The target was an acetyltransferase from Cytophagales, or possibly one domain of it: MKIIGKGNVCLNTWHEGHFHHLYPIANNPKIAKNLRDSFPSPYTIHDARHWIEHNQKFNPPQNFAIEYEGKLVGSVGCEIGKNELRTNMEIGFWVGEAFWGKGIASQAVQLFVEYALEKFPEIKRIYSQVYDYNVPSMKVLENAGFEPEAILRHAYIKDGKIGDVFQYVIIREEVEKYFD

The starting design was a 76-residue minibinder: MRVRSEEDRRELEERAREMAELLRSLEADATSESLSPRERARARRSAERLFELMKELMEANGLASFDFLDEFLASR

In silico complex, binder last:
Amino acid sequence: MKIIGKGNVCLNTWHEGHFHHLYPIANNPKIAKNLRDSFPSPYTIHDARHWIEHNQKFNPPQNFAIEYEGKLVGSVGCEIGKNELRTNMEIGFWVGEAFWGKGIASQAVQLFVEYALEKFPEIKRIYSQVYDYNVPSMKVLENAGFEPEAILRHAYIKDGKIGDVFQYVIIREEVEKYFD
Amino acid sequence: MRVRSEEDRRELEERAREMAELLRSLEADATSESLSPRERARARRSAERLFELMKELMEANGLASFDFLDEFLASR
Repeated sequence: MKIIGKGNVCLNTWHEGHFHHLYPIANNPKIAKNLRDSFPSPYTIHDARHWIEHNQKFNPPQNFAIEYEGKLVGSVGCEIGKNELRTNMEIGFWVGEAFWGKGIASQAVQLFVEYALEKFPEIKRIYSQVYDYNVPSMKVLENAGFEPEAILRHAYIKDGKIGDVFQYVIIREEVEKYFD
Repeated sequence: MRVRSEEDRRELEERAREMAELLRSLEADATSESLSPRERARARRSAERLFELMKELMEANGLASFDFLDEFLASR
């Protein structure tokens, strides 16, 4: 599945053609520091294979390769909540360091949100959590239509330092019609 | 309780300046003629909420006298 944006950005389902491009761009501590510690650092060829194979099992897809000018440059995707939280979707994204500052992440996140709201009709809330030092990702989320919802104080520890998490949200507005 | 080395304070101040720049960008969007009324309204809500969250964060970290609020207010 391919989702074509206005600029040179599109979202594509993960496939074998991404394999040799994924691990070199993902293997960057500057990317890993902005993500959960479950993101591999160092990022190996085995991590790339696992990611691609794992994400090929989802229908509809929950994670996409970000392509810019036909090249793999990053990732955007989600996890859907379980049980009573099944109306919630958490999104995550990253773009390779060489491609920062070009508006790519914002366009990718916007495309993904549009896709998600169409393909997952039970989702009422899409959110993202950003470490307090990661202001660039806050900008990406703002440009993609997210609004800040809360600060989760003392919510992470990295390198022995405790910090705060900024939570950003989009709320599906269909349920606000007066016939609720 | 907070760790308050000179380096830690400087890092928090730099972070606060970056957040203030984001807030200025949102305020500019809220009045931008190049954006739709819906986009302007979203930017305004986001700016108001971010300002309140930043104020709460600064107070929780003992930075109530930090100049970023004064700088932001002066630039308006």

The site combined a target helix, running through V135, M138, K139 and E142, with strands carrying E147 to I151, K161, D164 and F166, and the loops beside them. The binder's first helix lay along the target helix and reached D132, Y133 and K161, while its second followed the stretch from G145 to I151. Every structure and every change in binding that follows was computed, and none was measured. We will take the variants in order, comparing each with the best design up to that point, the template. Mutations always refer to the binder.

The first variant combined M1L, L50V and L57I, and it was predicted to bind far more weakly. In the template, M1 grazed the target's H154, L50 lay at the fringe of P148, F166 and Y168, and L57 rested on I151. The variant had no reliable placement on the target. Valine and isoleucine branch close to the backbone and suit helices less well than leucine, which may have mattered, but no single mutation could be blamed.

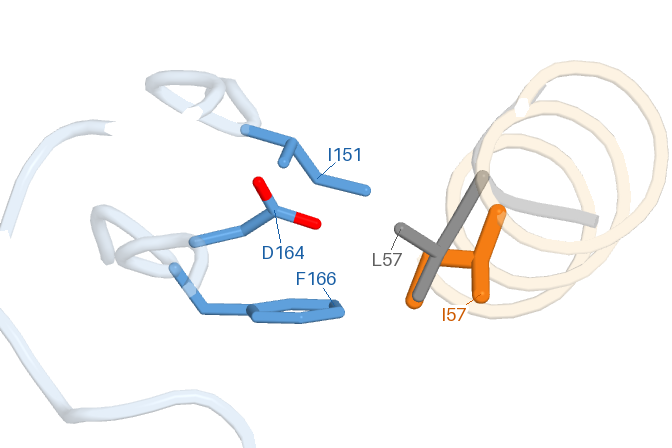
L57I near target I151, D164 and F166, with the variant laid onto the earlier design's pose; old side chains are gray, new ones orange and target residues blue. The close-ups each come from a single predicted structure, whose polar contacts are dashed; a bond that most other predictions lack is treated as absent in the text.

With E11A, predicted binding stayed about the same. This glutamate in the first helix had formed a salt bridge with the target's K161, whereas alanine made no lasting contact. The bridge was apparently worth little, as is common for charge pairs exposed to water. The template was kept.

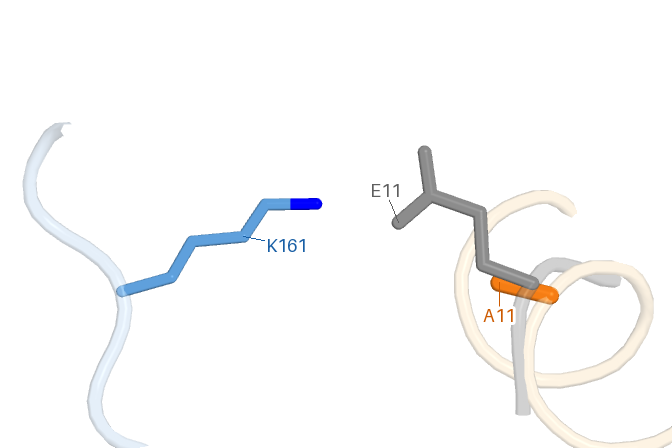
E11A beside target K161.

Next came L26T, R42F and R45K, which together were predicted to bind much more weakly. L26 had leaned on the target's E142, R42 on G145 and E147, and R45 had paired its charge with E147. Without a dependable model of the new complex, we could only suspect that this acidic patch missed the leucine, the arginines or both.

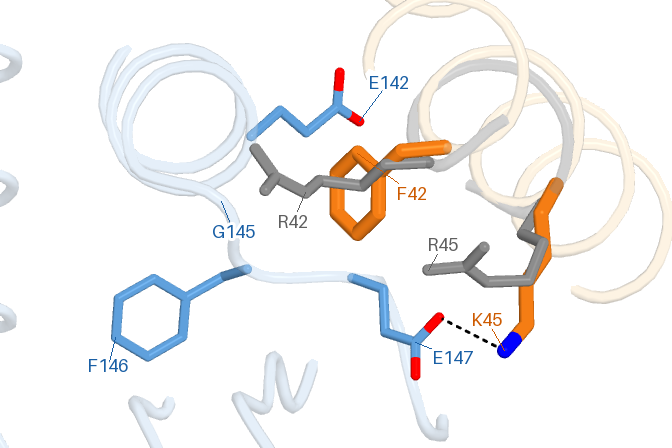
R42F and R45K with target E142, G145, F146 and E147.

A variant carrying L22Y, L26K and L50M was predicted to bind more weakly. Y22 gave up leucine's contact with the target's M138, stayed on K139 and hydrogen-bonded to E142. K26 added a salt bridge to E142, and M50 settled against P148 and F166. Elsewhere, L57 reached R153, but the binder's E18 and M19 both left V135. The new contacts perhaps failed to repay the nonpolar packing lost along the target helix.

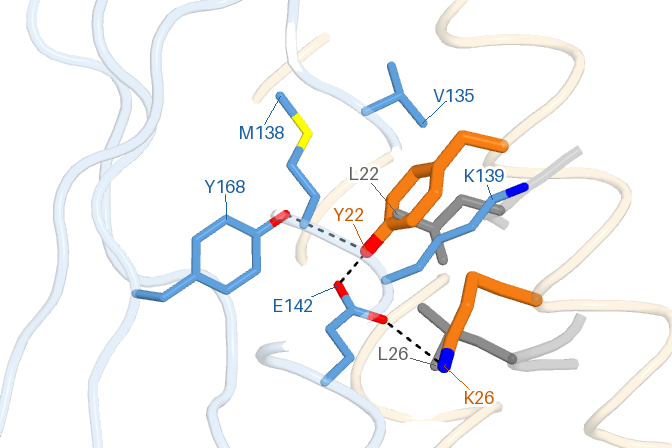
L22Y and L26K among target V135, M138, K139, E142 and Y168.

The single mutation L57F was predicted to bind more tightly. Where leucine in the second helix had reached only the target's I151, phenylalanine lay against D132, I151, D164 and F166. The binder's L53 also gained contact with F166, and E56 with I151. The larger ring seemed to fill space that leucine had left open, joining these side chains into one hydrophobic cluster. This variant became the template.

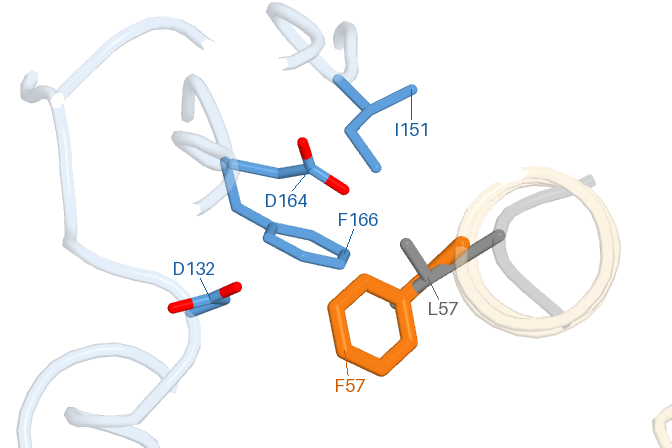
L57F with target D132, I151, D164 and F166.

Adding L26Y, E56D and A60V gave a design predicted to bind far more weakly. L26 had sat against the target's E142, E56 against I151 and R153, and A60 had just brushed R153. No trustworthy arrangement of the complex emerged, so the contacts could not separate the effects of the bulkier tyrosine, the shorter acid and the branched valine.

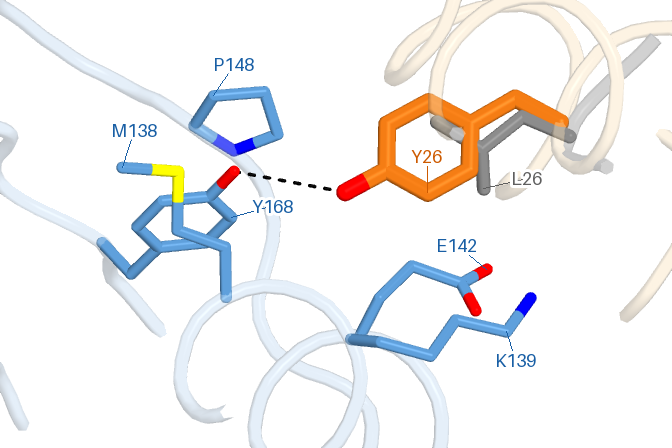
L26Y near target M138, K139, E142, P148 and Y168.

F57D also brought a large drop in predicted binding. The ring's contacts with the target's D132, I151, D164 and F166 disappeared, and the aspartate put a negative charge close to D164. The binder's L53 lost F166, E56 lost I151, and R15 lost Y133. The likely cost was twofold: the hydrophobic cluster came apart, and like charges faced each other.

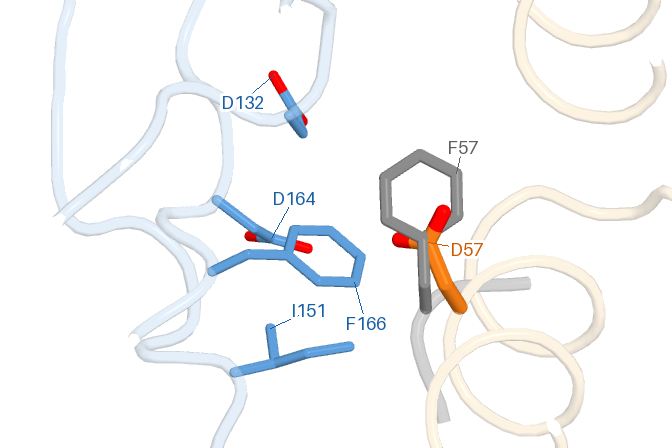
F57D with target D132, I151, D164 and F166.

R42K left predicted binding essentially unchanged. In this template, R42 formed a salt bridge with the target's E142, hydrogen-bonded to the backbone of E142 and F146, and lay against G145 and E147. Lysine reproduced all of that, although the binder's L22 slipped off E142. A long, flexible, positive side chain appeared to be enough here. The template retained its arginine.

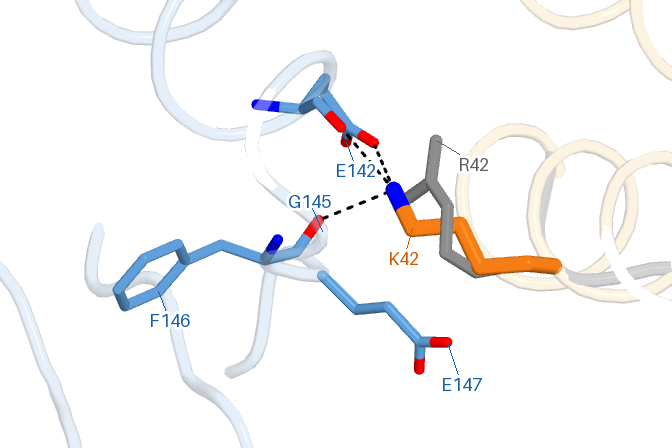
R42K with target E142, G145, F146 and E147.

When E11W, R15V and E18Y were introduced together, the design was predicted to bind far more weakly. W11 exchanged the salt bridge to the target's K161 for contact with Y133. V15 still touched Y133 but lost arginine's packing and salt bridge with D132, while Y18 kept V135 and added P136. Since alanine had been tolerated at position 11, the K161 bridge was an unlikely explanation. Losing D132, or crowding this end with rings, was more plausible.

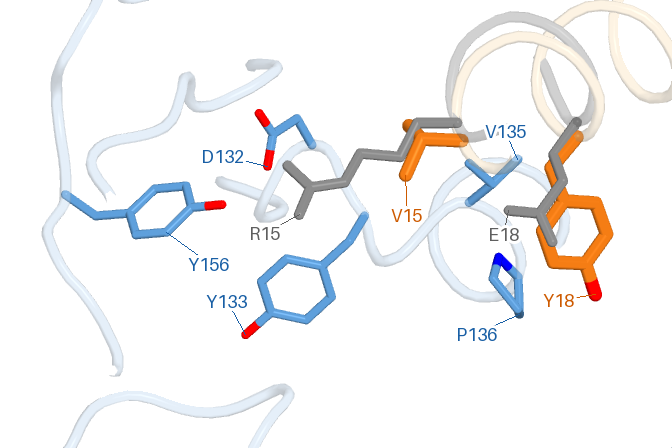
R15V and E18Y among target D132, Y133, V135, P136 and Y156.

R49L, on its own, was predicted to weaken binding greatly. From the second helix, the arginine had lain across the target's P148 and donated a hydrogen bond to the backbone of E149. The leucine variant found no convincing position on the target. Leucine offers a nonpolar surface but has neither the reach nor a side-chain donor, so the bond to the strand was probably an important anchor.

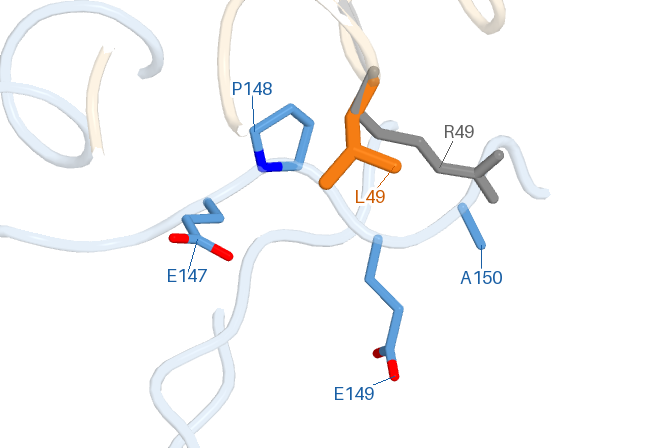
R49L beside target E147, P148, E149 and A150.

The R42Y variant was predicted to bind much more weakly. Tyrosine kept contact with the target's G145 and E147, hydrogen-bonded to the G145 backbone, and reached Y178 and F179. The binder's E39 and R49 also picked up contacts. However, the salt bridge to E142 and the original backbone bonds were gone, as was the hydrogen bond from the binder's S46 to E142. Given that lysine had been tolerated, the positive charge and the network around E142 seemed to matter more than extra aromatic contact.

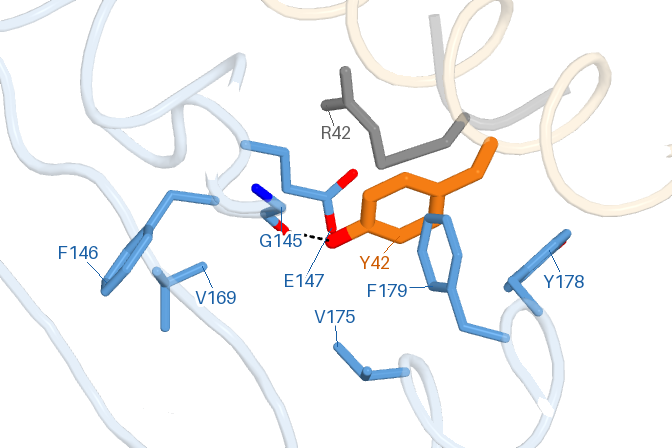
R42Y among target G145, F146, E147, V169, V175, Y178 and F179.

E56D was then tried alone, and it was predicted to bind more weakly. Glutamate had rested on the target's I151 and R153, but aspartate, one carbon shorter, only skimmed I151. Farther along the helix, R45 gained packing against E147, while R42 lost its salt bridge and backbone hydrogen bonds. The charge was unchanged, so length probably mattered, perhaps in seating the whole second helix.

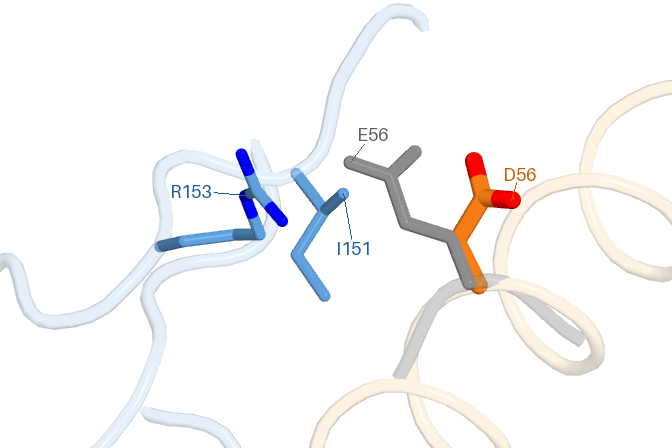
E56D with target I151 and R153.

By itself, E11W was likewise predicted to bind more weakly. Tryptophan again left the target's K161 for Y133, and now the binder's R15 lost its packing and salt bridge with D132, while L53 lost F166. The contrast with alanine suggested that the bulky ring did harm by disturbing its neighbors. The drop was smaller than when R15V and E18Y came along, implying a further cost from one or both.

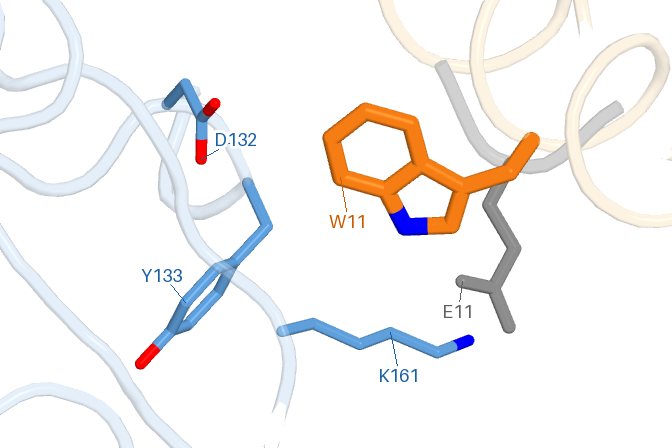
E11W with target D132, Y133 and K161.

For L53F, E56Y and A60V together, the prediction was weaker binding. F53 kept leucine's contacts with the target's P148, A150, I151 and F166 and added Y168. Y56 kept I151 and R153 and added D164, which V60 lightly touched. In the first helix, however, E11 lost K161, and R15 left D132 while gaining V135. Added bulk on one helix may have shifted the other, though no mutation could be singled out.

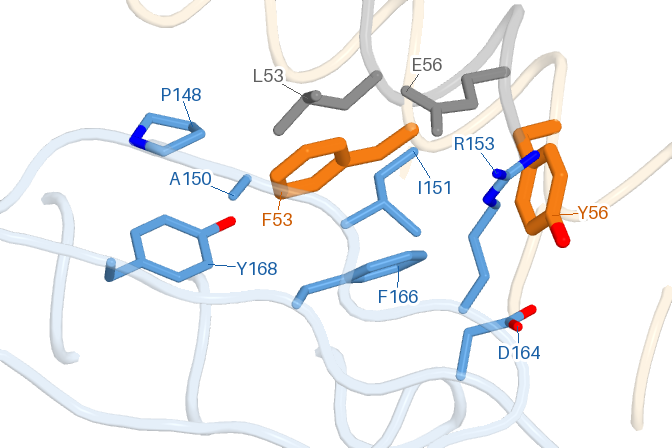
L53F and E56Y among target P148, A150, I151, R153, D164, F166 and Y168.

The combination of R42H, R45G and S46H was predicted to bind far more weakly. The original residues had supplied salt bridges to the target's E142 and E147, backbone hydrogen bonds, and serine's bond to E142. The variant could not be placed with any certainty. Histidine is mostly uncharged at neutral pH and glycine loosens helices, so both the charge pairing and its supporting helix may have suffered.

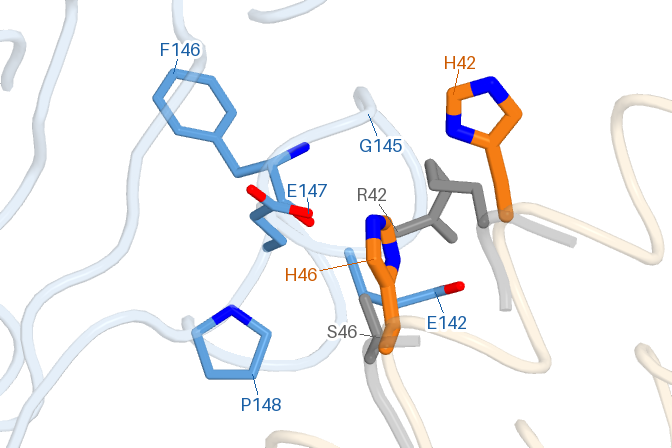
R42H and S46H near target E142, G145, F146, E147 and P148.

A variant with E18Q, E27A and F51Y was predicted to bind more tightly. Q18 rested on the target's V135, just as glutamate had, and positions 27 and 51 had no lasting target contact before or after. The only gain was the binder's R45 settling against E147, so the contacts did not really explain the result. Removing two negative charges might have helped against a largely acidic site, but the mutations were never separated. All three were carried forward.

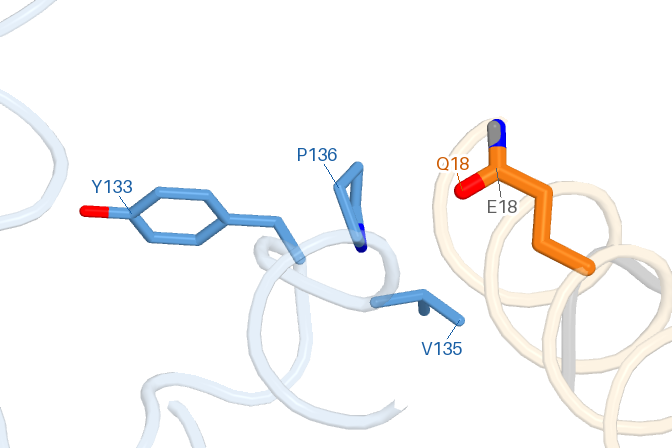
E18Q with target Y133, V135 and P136.

That variant was the best overall. It differed from the start by E18Q, E27A, F51Y and L57F, had a confidently modelled interface, and was predicted to bind far more tightly than the starting design.

Its sequence was: MRVRSEEDRRELEERARQMAELLRSLAADATSESLSPRERARARRSAERLYELMKEFMEANGLASFDFLDEFLASR

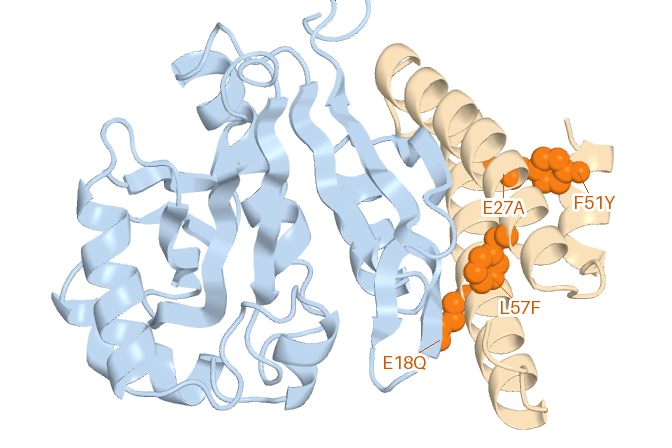
The whole final complex, with the target pale blue, the binder pale orange and side chains that differ from the start as orange spheres.

So what did this target want from a binder? The predictions favored a hydrophobic center, with phenylalanine at binder position 57 against the target's I151 and F166, and L53 beside it on P148, A150 and F166. They favored polar anchors along the second helix: arginine at 49 for the E149 backbone, arginine or lysine at 42 for E142 and the F146 backbone, and glutamate over aspartate at 56. R45 and S46 completed that network, though neither was tested alone. On the first helix, the best design kept R15 paired with D132, and M19 and L22 against M138, with Q18 on V135 and L26 on E142. Position 11 could do without its salt bridge.

The predictions argued against a negative charge at 57 next to the target's D164, leucine at 49, tyrosine at 42 and tryptophan at 11. Extra bulk was favored where it seemed to fill a gap, and disfavored where it came at the expense of contacts with D132, E142 or the target helix.